A methionine in a loop of the DAGKc domain-containing protein is the most distinctive residue of the site considered here. It shares the loop with a proline and acidic residues, and a nearby helix presents both hydrophobic and charged side chains. The binder is a nanobody (VHH), numbered sequentially along its chain, as is the target. All the structures and binding effects described here come from computation, and none has been measured.

Target sequence: MRFSLAIINPPYGVGGNLAIRFLNKLSEHTDDIRAVLPTSVRKPSSLNKIVGHLHCDVDEDLDPSTFPGGISAVKQYWKVKNTSRFAIGVGEIPMMREHPDFEFLPYERREEADVFVGEYGCGPSGRVKTENFTHYAKGHHFIKVRDPKVVDNMVEFADKFREAAGQCNGRYHFGKNDLISTYIKCIEERDGKE

Starting nanobody: QVQLVESGGGSVQAGGSLRLSCAASGYTLSNRVVAWFRQAPGKGDERVAVIALVDGQANYADSVKGRFTISQDNAKNTVYLQMNSLKPEDTALYYCASWRPWDLSPKGYNWGQGTQVTVSS

Modelled complex:
């Protein structure tokens, strides 16, 4: 059975995963989907889960007051095409886990960290901290730097980390790829292009 | 000028191997994402492999997983696609693209022109 159009406000689930599964399933039944989706669908990790034949034509912010609790959502129009998004780079993207100038430490080595960045939660995600408070710091990245300037850079970029974390939905997951992407973007924008 | 240039294409019998190169000039690939795509006659484009050069994380299309390997040589500003156990259905124009990991818009991509791979039975 096919529809000419689907208009949806699906349940979001952890990290928006239910919304993505709904979008993918509807693509089997219609070529035109208009949806209210979590802002996290813009993240590479979410785009990697959306079937390649879906292409986003419209992407607009919704007023943060639209939903109780200030849940971040977007209006998106998705079209089914016979060409994969992967051919234009909006599809599957590798998730970065490392950077040459700093190391993510496991929780048990957190006392070695030079800087902490919140990974989960509306309050902590994206927040940069340079003081040791780790006894209560579940949901943080613990980062040991290989160059002391990295600490200064992360402090300088703190507003950008916080902004990027605001694009996350559900548990406000600001993962390693989100952090690395934001860091290298800020370096490039500050220091000029190649 | 800013360019990506592919090389290493050619003709090979089924079961054979080829290594494609994607070399950048006029810019540095080290903080980019690089992907290999292919287009067979009468078919749409398929992204076969992608790598983030900052840490070497890579993903593959199911159709090539276990047979193709994407890798990098930052000193040569080059990304490679090692293609093993080639099949006739791998016959296509292979081309590469690079982009900044934070900029997923099509206008932010640099594209190569492609190199032909032909796999005979």
């Amino acid at each position: 059975m096919r529809f000419s159009l689907a208009i949806i406000n699906p349940p979001y689930g952890v990290g928006g995963n239910l919304a993505i599964r709904f979008l993918n399933k509807l693509s089997e039944h219609t070529d035109d989907i208009r949806a209210v989706l979590p802002t996290s669908v813009r993240k590479p990790s979410s785009l990697n889960k959306i079937v390649g034949h879906l292409h986003c034509d419209v992407d607009e912010d919704l007023d943060p007051s639209t939903f109780p609790g200030g849940i971040s959502a977007v209006k998106q129009y998705w079209k089914v095409k016979n060409t994969s998004r992967f051919a234009i780079g909006v599809g599957e993207i590798p998730m970065m886990r490392e950077h040459p100038d700093f190391e993510f430490l496991p929780y048990e080595r957190r006392e070695e960290a030079d800087v902490f960045v919140g990974e989960y939660g509306c309050g902590p995600s994206g927040r940069v901290k340079t003081e040791n408070f780790t006894h209560y710091a579940k949901g943080h990245h613990f980062i040991k730097v290989r160059d002391p300037k990295v600490v200064d850079n992360m402090v300088e970029f703190a507003d950008k980390f916080r902004e990027a974390a605001g694009q996350c939905n559900g548990r406000y997951h600001f993962g390693k790829n989100d952090l690395i992407s934001t860091y290298i973007k800020c370096i490039e924008e500050r220091d000029g292009k190649e | 000028q800013v360019q990506l240039v592919e090389s290493g294409g050619g003709s090979v019998q089924a079961g054979g191997s080829l290594r494609l190169s994607c070399a950048a000039s006029g810019y540095t690939l080290s903080n980019r994402v690089v992907a290999w795509f292919r287009q067979a006659p009468g078919k749409g484009d398929e992204r076969v492999a992608v790598i983030a050069l900052v840490d070497g994380q890579a993903n593959y299309a199911d159709s090539v997983k276990g047979r193709f390997t994407i890798s990098q040589d930052n000193a040569k500003n080059t990304v490679y696609l090692q293609m093993n156990s080639l099949k006739p259905e791998d016959t296509a124009l292979y081309y590469c693209a690079s982009w900044r990991p934070w900029d997923l818009s099509p206008k932010g991509y640099n594209w190569g022109q492609g190199t032909q791979v032909t796999v005979s039975s």

In the starting model, the nanobody's CDR2 lies along the target loop from E92 to H99, which includes the methionine, M96. CDR3 reaches I184, K185 and E188 on the target helix, as well as P44 and I93. The framework contributes F37, against target F86, and R47, against target F86 and E92.

The first variant, I51->F in CDR2, is predicted to be strongly deleterious. I51 only grazes target P94, and with phenylalanine the complex can no longer be modelled with confidence. So small a contact hardly explains the loss, and the ring may instead disturb the nanobody's own packing.

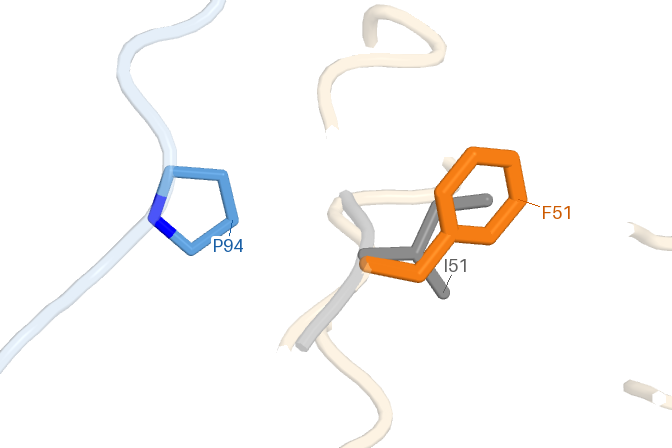
I51->F near target P94, overlaid on the earlier pose, with the old side chain in gray, the new one in orange and target residues in blue. The close-ups each come from a single predicted structure, whose polar contacts are dashed; some don't hold up in repeat predictions, and the text doesn't count them.

Combining V54->H and D55->T in CDR2 is predicted to impair binding severely. V54 rests against target M96 and H99, while D55 contacts M96 and E98 and hydrogen-bonds to the backbone of R97 and E98. No reliable pose emerges, and either the lost hydrophobic side chain or the lost carboxylate could be responsible.

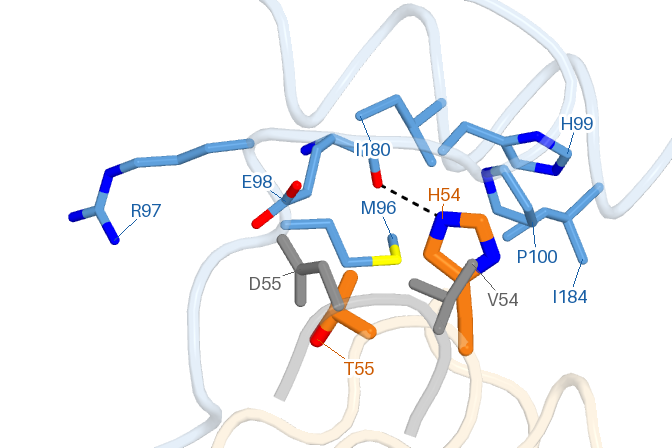
V54->H and D55->T beside target M96, R97, E98 and H99.

Made alone, V54->H is also predicted to be strongly deleterious. The binding mode again becomes uncertain, so this mutation is damaging even with D55 intact. A compact, nonpolar valine probably suits the surface of target M96 and H99 better than a larger, polar imidazole.

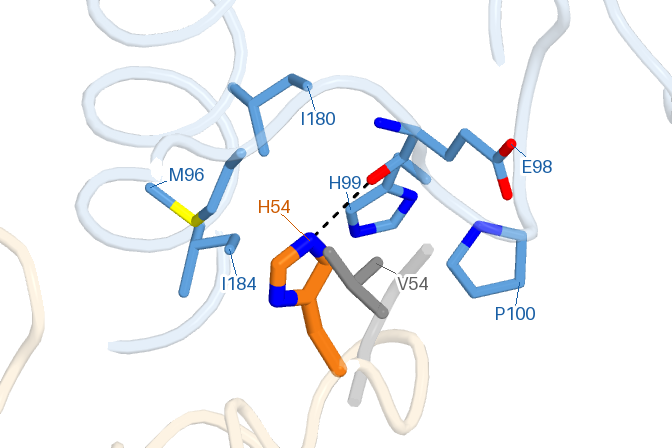
V54->H among target M96, E98, H99 and P100.

A large loss of binding is predicted for R100->E with Y109->M, both in CDR3. R100 forms a salt bridge with target E188, whereas Y109 has no persistent target contact. The variant cannot be placed confidently. Replacing an attraction with two neighbouring negative charges is a plausible cause, although the mutations are not separated.

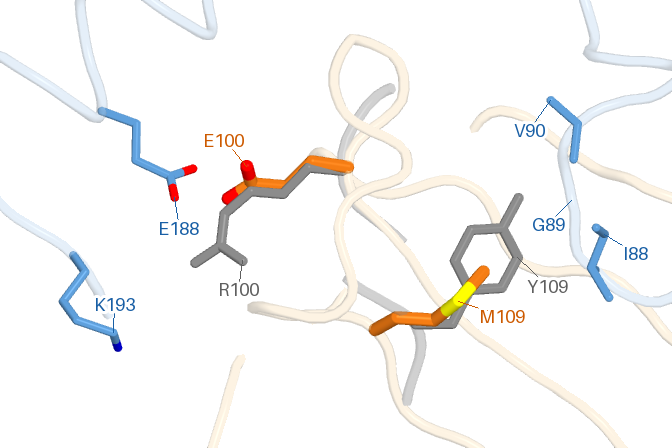
R100->E and Y109->M overlaid on the earlier pose, with target G89, V90 and E188.

The pair V54->Y and R100->N is predicted to impair binding heavily. Tyrosine brings a bulky ring to the valine's place by target M96 and H99, and neutral asparagine cannot form the salt bridge to E188. With no dependable model, the damage may lie at the loop, the helix or both.

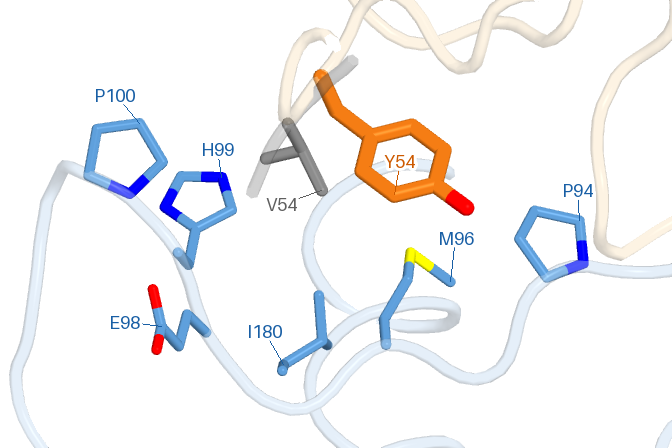
V54->Y near target M96, E98 and H99.

D55->K together with L104->Y is predicted to be deleterious. Lysine cannot accept the backbone hydrogen bonds that aspartate presumably takes from target R97 and E98. In CDR3, tyrosine enlarges a side chain that sits against target P44 and I93. The pose is uncertain, and their separate effects are unknown.

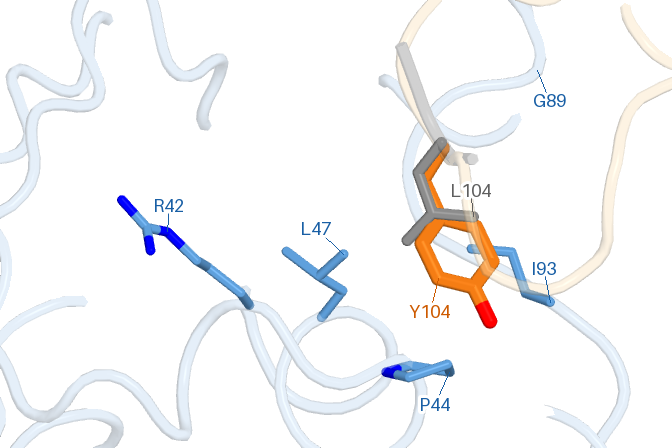
L104->Y beside target P44, L47 and I93.

The variant carrying I51->W, A58->D, N59->Q and P101->R is predicted to bind far more weakly. In CDR2, I51 and A58 merely brush target P94, and N59 lies against E92. P101 in CDR3 touches both M96 and I184, linking the target's loop and helix. A long, charged arginine seems ill suited to that hydrophobic spot, but without a credible pose no single mutation can be blamed.

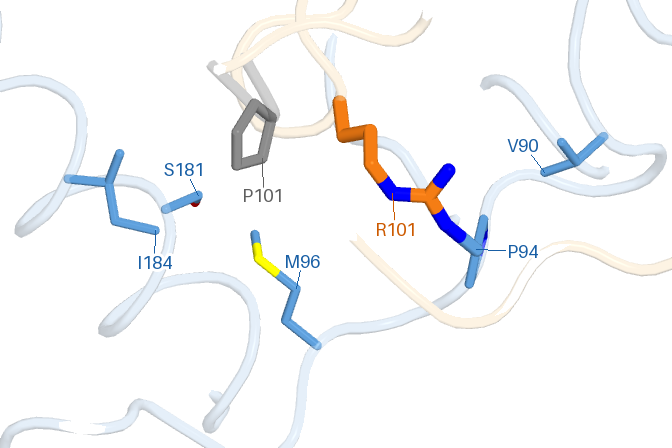
P101->R near target P94, M96 and I184.

On its own, W102->K in CDR3 is predicted to be highly deleterious. The tryptophan covers target I184, K185 and E188, and the lysine variant finds no convincing orientation. Although lysine could in principle pair with E188, it offers little flat surface and brings a positive charge close to K185. The helix appears to favor a broad ring here.

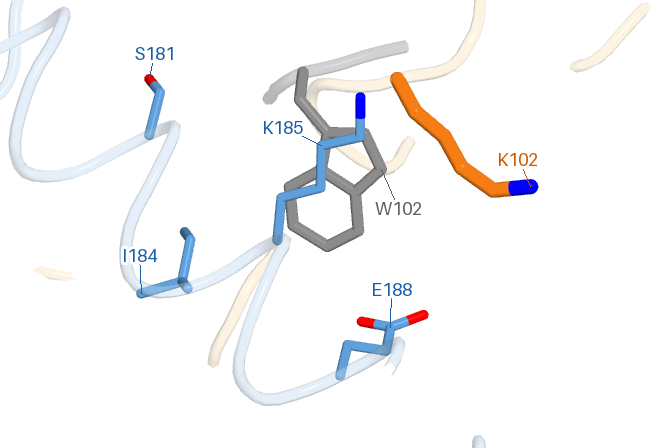
W102->K overlaid on the earlier pose, facing target I184, K185 and E188.

V50->F in CDR2 is predicted to impair binding sharply. Valine sits directly against target P94, and phenylalanine leaves the complex poorly defined. The likely reason is steric, since a rigid proline has little freedom to make room for a larger neighbour.

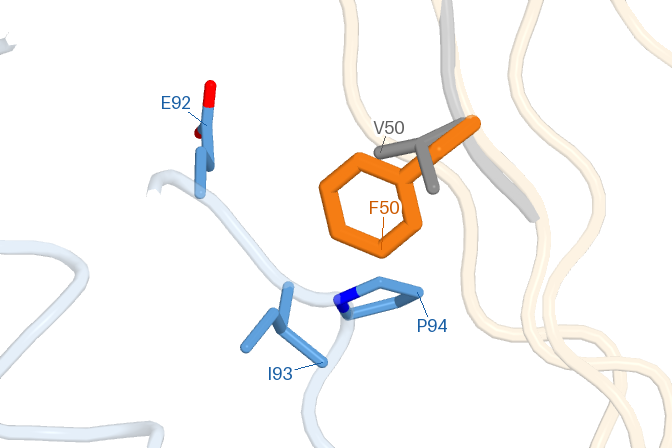
V50->F overlaid on the earlier pose, beside target E92, I93 and P94.

Together, T28->N, R32->S, A52->S and P101->K are predicted to be strongly deleterious. T28 and R32 in CDR1 have only marginal contact with target E194, whereas A52 meets P94 and M96, and P101 meets M96 and I184. No trustworthy pose results. Adding polarity around M96 may be costly, though P101 is again replaced only alongside other residues.

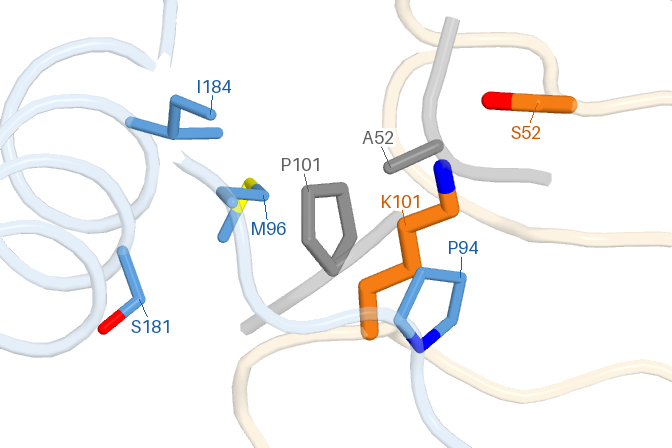
P101->K and A52->S around target P94, M96 and I184.

Weaker binding is predicted for the combination of V33->M, I51->A, V54->T and L104->Y. V33 in CDR1 and I51 are at the fringe of target P94. Threonine keeps the shape of V54 but puts a hydroxyl by target M96, and tyrosine again adds bulk by P44 and I93. The arrangement of the complex is unresolved, leaving the cause open.

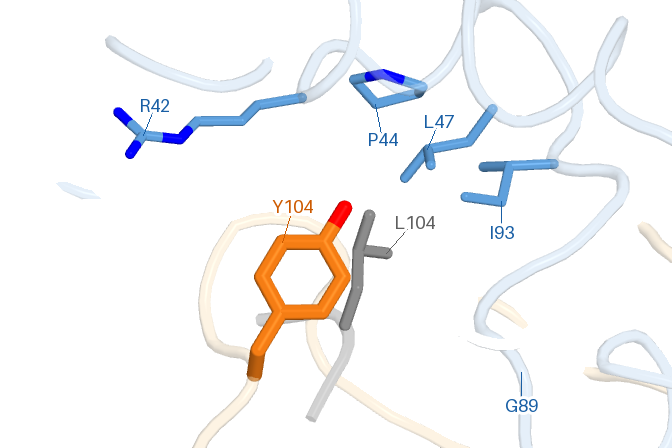
L104->Y overlaid on the earlier pose, with target P44, L47 and I93.

The single mutation W102->Y is predicted to improve binding. Tyrosine preserves the packing against target I184, K185 and E188, and adds a hydrogen bond to E188. In contrast to lysine, it retains an aromatic face for the helix, and its hydroxyl probably accounts for the gain. This variant becomes the best design so far, and Y102 is carried forward.

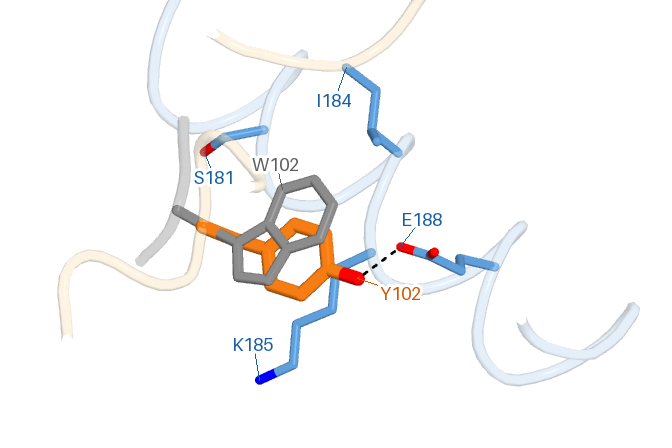
W102->Y against target I184, K185 and E188.

On this background, Y27->S, V50->A, N59->L and Y102->N are jointly predicted to be deleterious. S27 in CDR1 loses a faint contact with target E194, A50 still meets P94, and L59 packs more fully against E92, I93 and P94. Binder R47 also gains a salt bridge to E92. N102, however, leaves I184, K185 and E188, instead touching P44 and S181 and hydrogen-bonding to N177 and S181. The new contacts may not repay the loss of the ring, a reading consistent with the lysine result, and the variant is set aside.

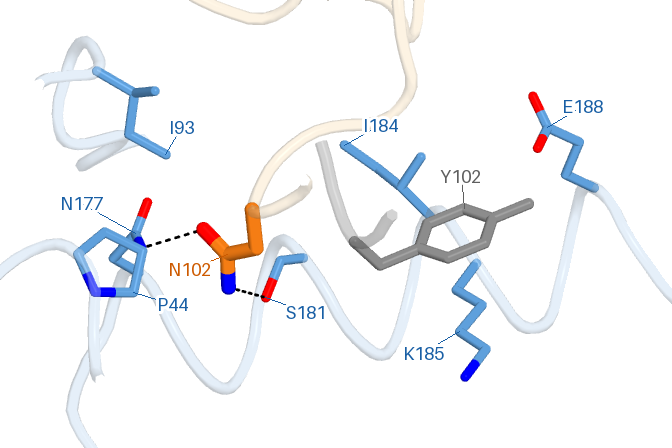
Y102->N with target P44, N177, S181, I184, K185 and E188.

The set N31->T, L53->M, Q57->N and L104->Q is predicted to be beneficial. In CDR1, T31 keeps the contact with target I184 and adds a hydrogen bond to E188. In CDR2, M53 has no lasting target contact, like the leucine before it, while the shorter N57 moves from R97 to P94 and hydrogen-bonds to the backbone of M95. Binder N59 now settles against P94 too. L104 makes only light contact with P44 and I93 in the Y102 design, whereas Q104 packs against P44 and L47.

The added hydrogen bonds and closer packing could each contribute, and no variant separates them. All four mutations join Y102 in the best design so far.

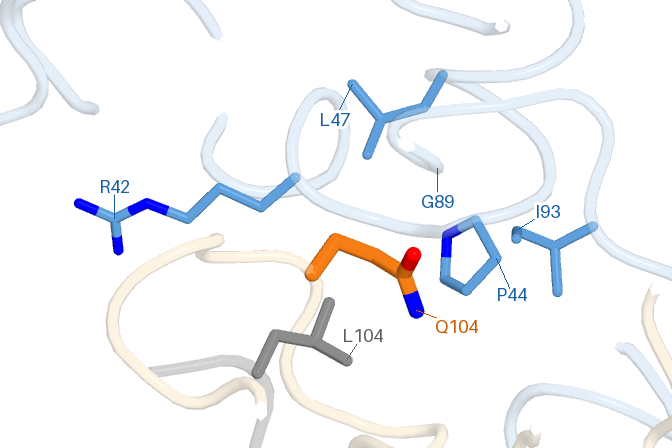
L104->Q near target P44, L47 and I93.

A52->L in CDR2 is predicted to impair binding. Alanine now has only slight contact with target P94 and M96, and leucine packs against P94, M95 and M96. Yet the hydrogen bond from binder T31 to target E188 disappears. The larger side chain may shift the nanobody, so that a local gain in contact costs fit elsewhere. Alanine is retained.

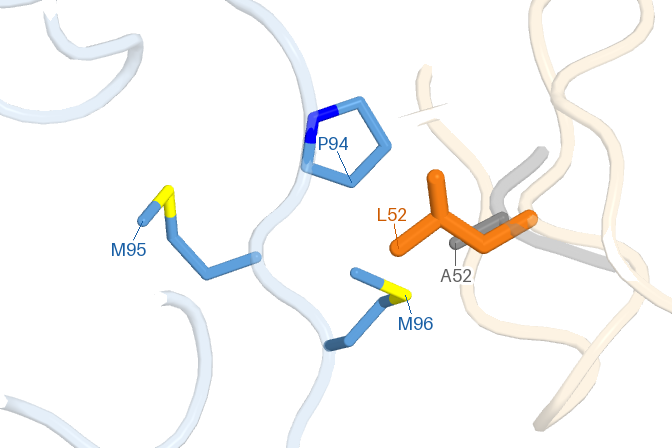
A52->L against target P94, M95 and M96.

For D55->H with P101->S, the predicted effect is strongly deleterious. Histidine still touches target M96 and E98 but loses the backbone hydrogen bonds to R97 and E98. Serine keeps M96 but gives up I184, and binder N59 comes away from P94. The model suggests that merely occupying these positions is insufficient without the carboxylate's bonding or the proline's packing, although their shares cannot be assigned. Neither mutation is kept.

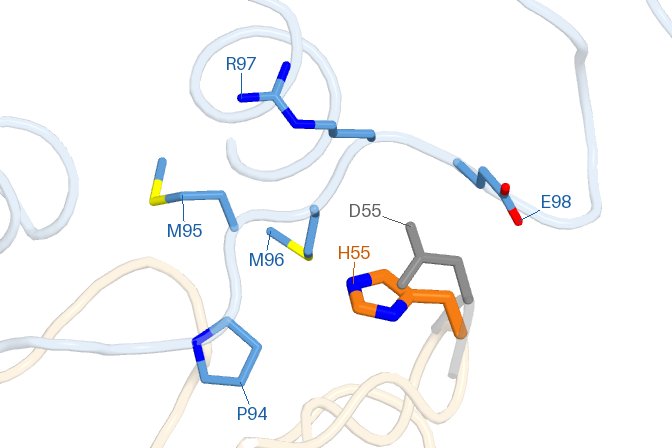
D55->H beside target M96, R97 and E98.

Y102->W combined with G108->N, both in CDR3, is predicted to improve binding. The restored tryptophan packs against target I184 and K185 without tyrosine's contact and hydrogen bond to E188, and binder R100 now packs against that glutamate. T31 loses its hydrogen bond to E188, and P101 its contact with I184. Position 108 has no sustained target contact before or after.

These contacts do not readily explain the improvement. Asparagine may restrict the conformation of CDR3, or the preferred ring at 102 may depend on the mutations acquired in the meantime. Both changes are kept.

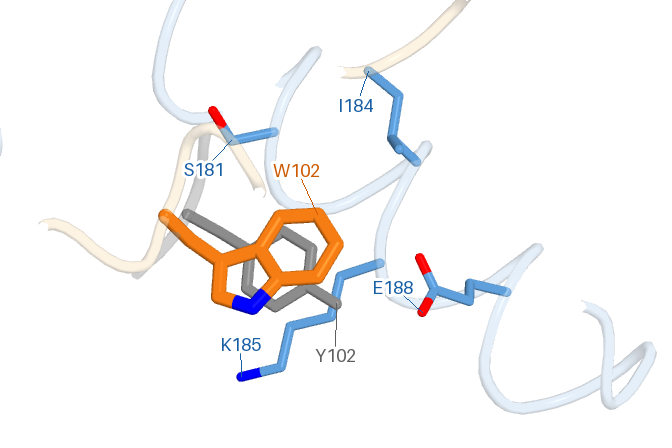
Y102->W facing target I184, K185 and E188.

This variant is the best overall, with a confidently modelled interface and far better predicted binding than the start. Because position 102 has returned to tryptophan, its net mutations are N31->T, L53->M, Q57->N, L104->Q and G108->N.

Final nanobody: QVQLVESGGGSVQAGGSLRLSCAASGYTLSTRVVAWFRQAPGKGDERVAVIAMVDGNANYADSVKGRFTISQDNAKNTVYLQMNSLKPEDTALYYCASWRPWDQSPKNYNWGQGTQVTVSS

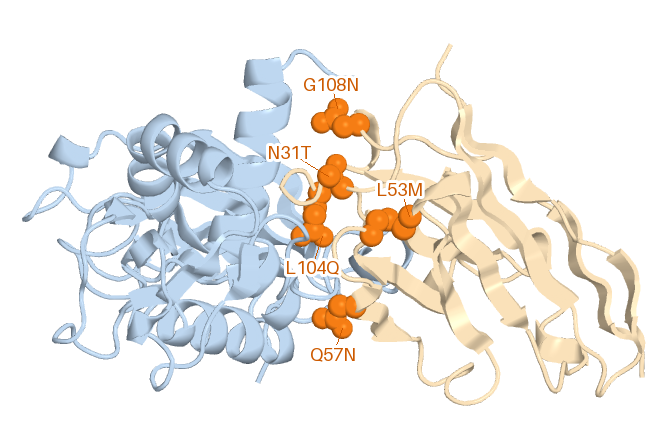
The whole final complex, with the target in pale blue, the nanobody in pale orange and side chains that differ from the start as orange spheres.

Along the target loop, the predictions favor compact nonpolar side chains around P94 and M96, supplied by binder V50, A52, V54 and P101. They also favor polar groups that reach the loop's backbone. In the final model, binder D55 bonds to target R97 and E98, N57 to M95, Q104 to G91, and Y109 to G89. Framework R47 bonds to G91 and E92 and forms a salt bridge with the latter. Binder F37, W99 and P106 add packing on the stretch from target A87 to I93.

At the target helix, the favored arrangement is an aromatic ring, tryptophan or tyrosine, at binder position 102 over I184 and K185. Beside it, binder T31 rests on I184 and R100 pairs with E188, while R32 pairs with E194 beyond the helix.

The clearest changes to avoid, each predicted to be deleterious on its own, are phenylalanine at binder position 50 or 51, leucine at 52, histidine at 54 and lysine at 102. Replacing D55, R100 or P101, or placing tyrosine at 104, is also disfavored, but only on evidence from combined mutations. Overall, the predictions favor a binder that meets the loop with small side chains and hydrogen bonds to its backbone, and presents an aromatic face to the helix.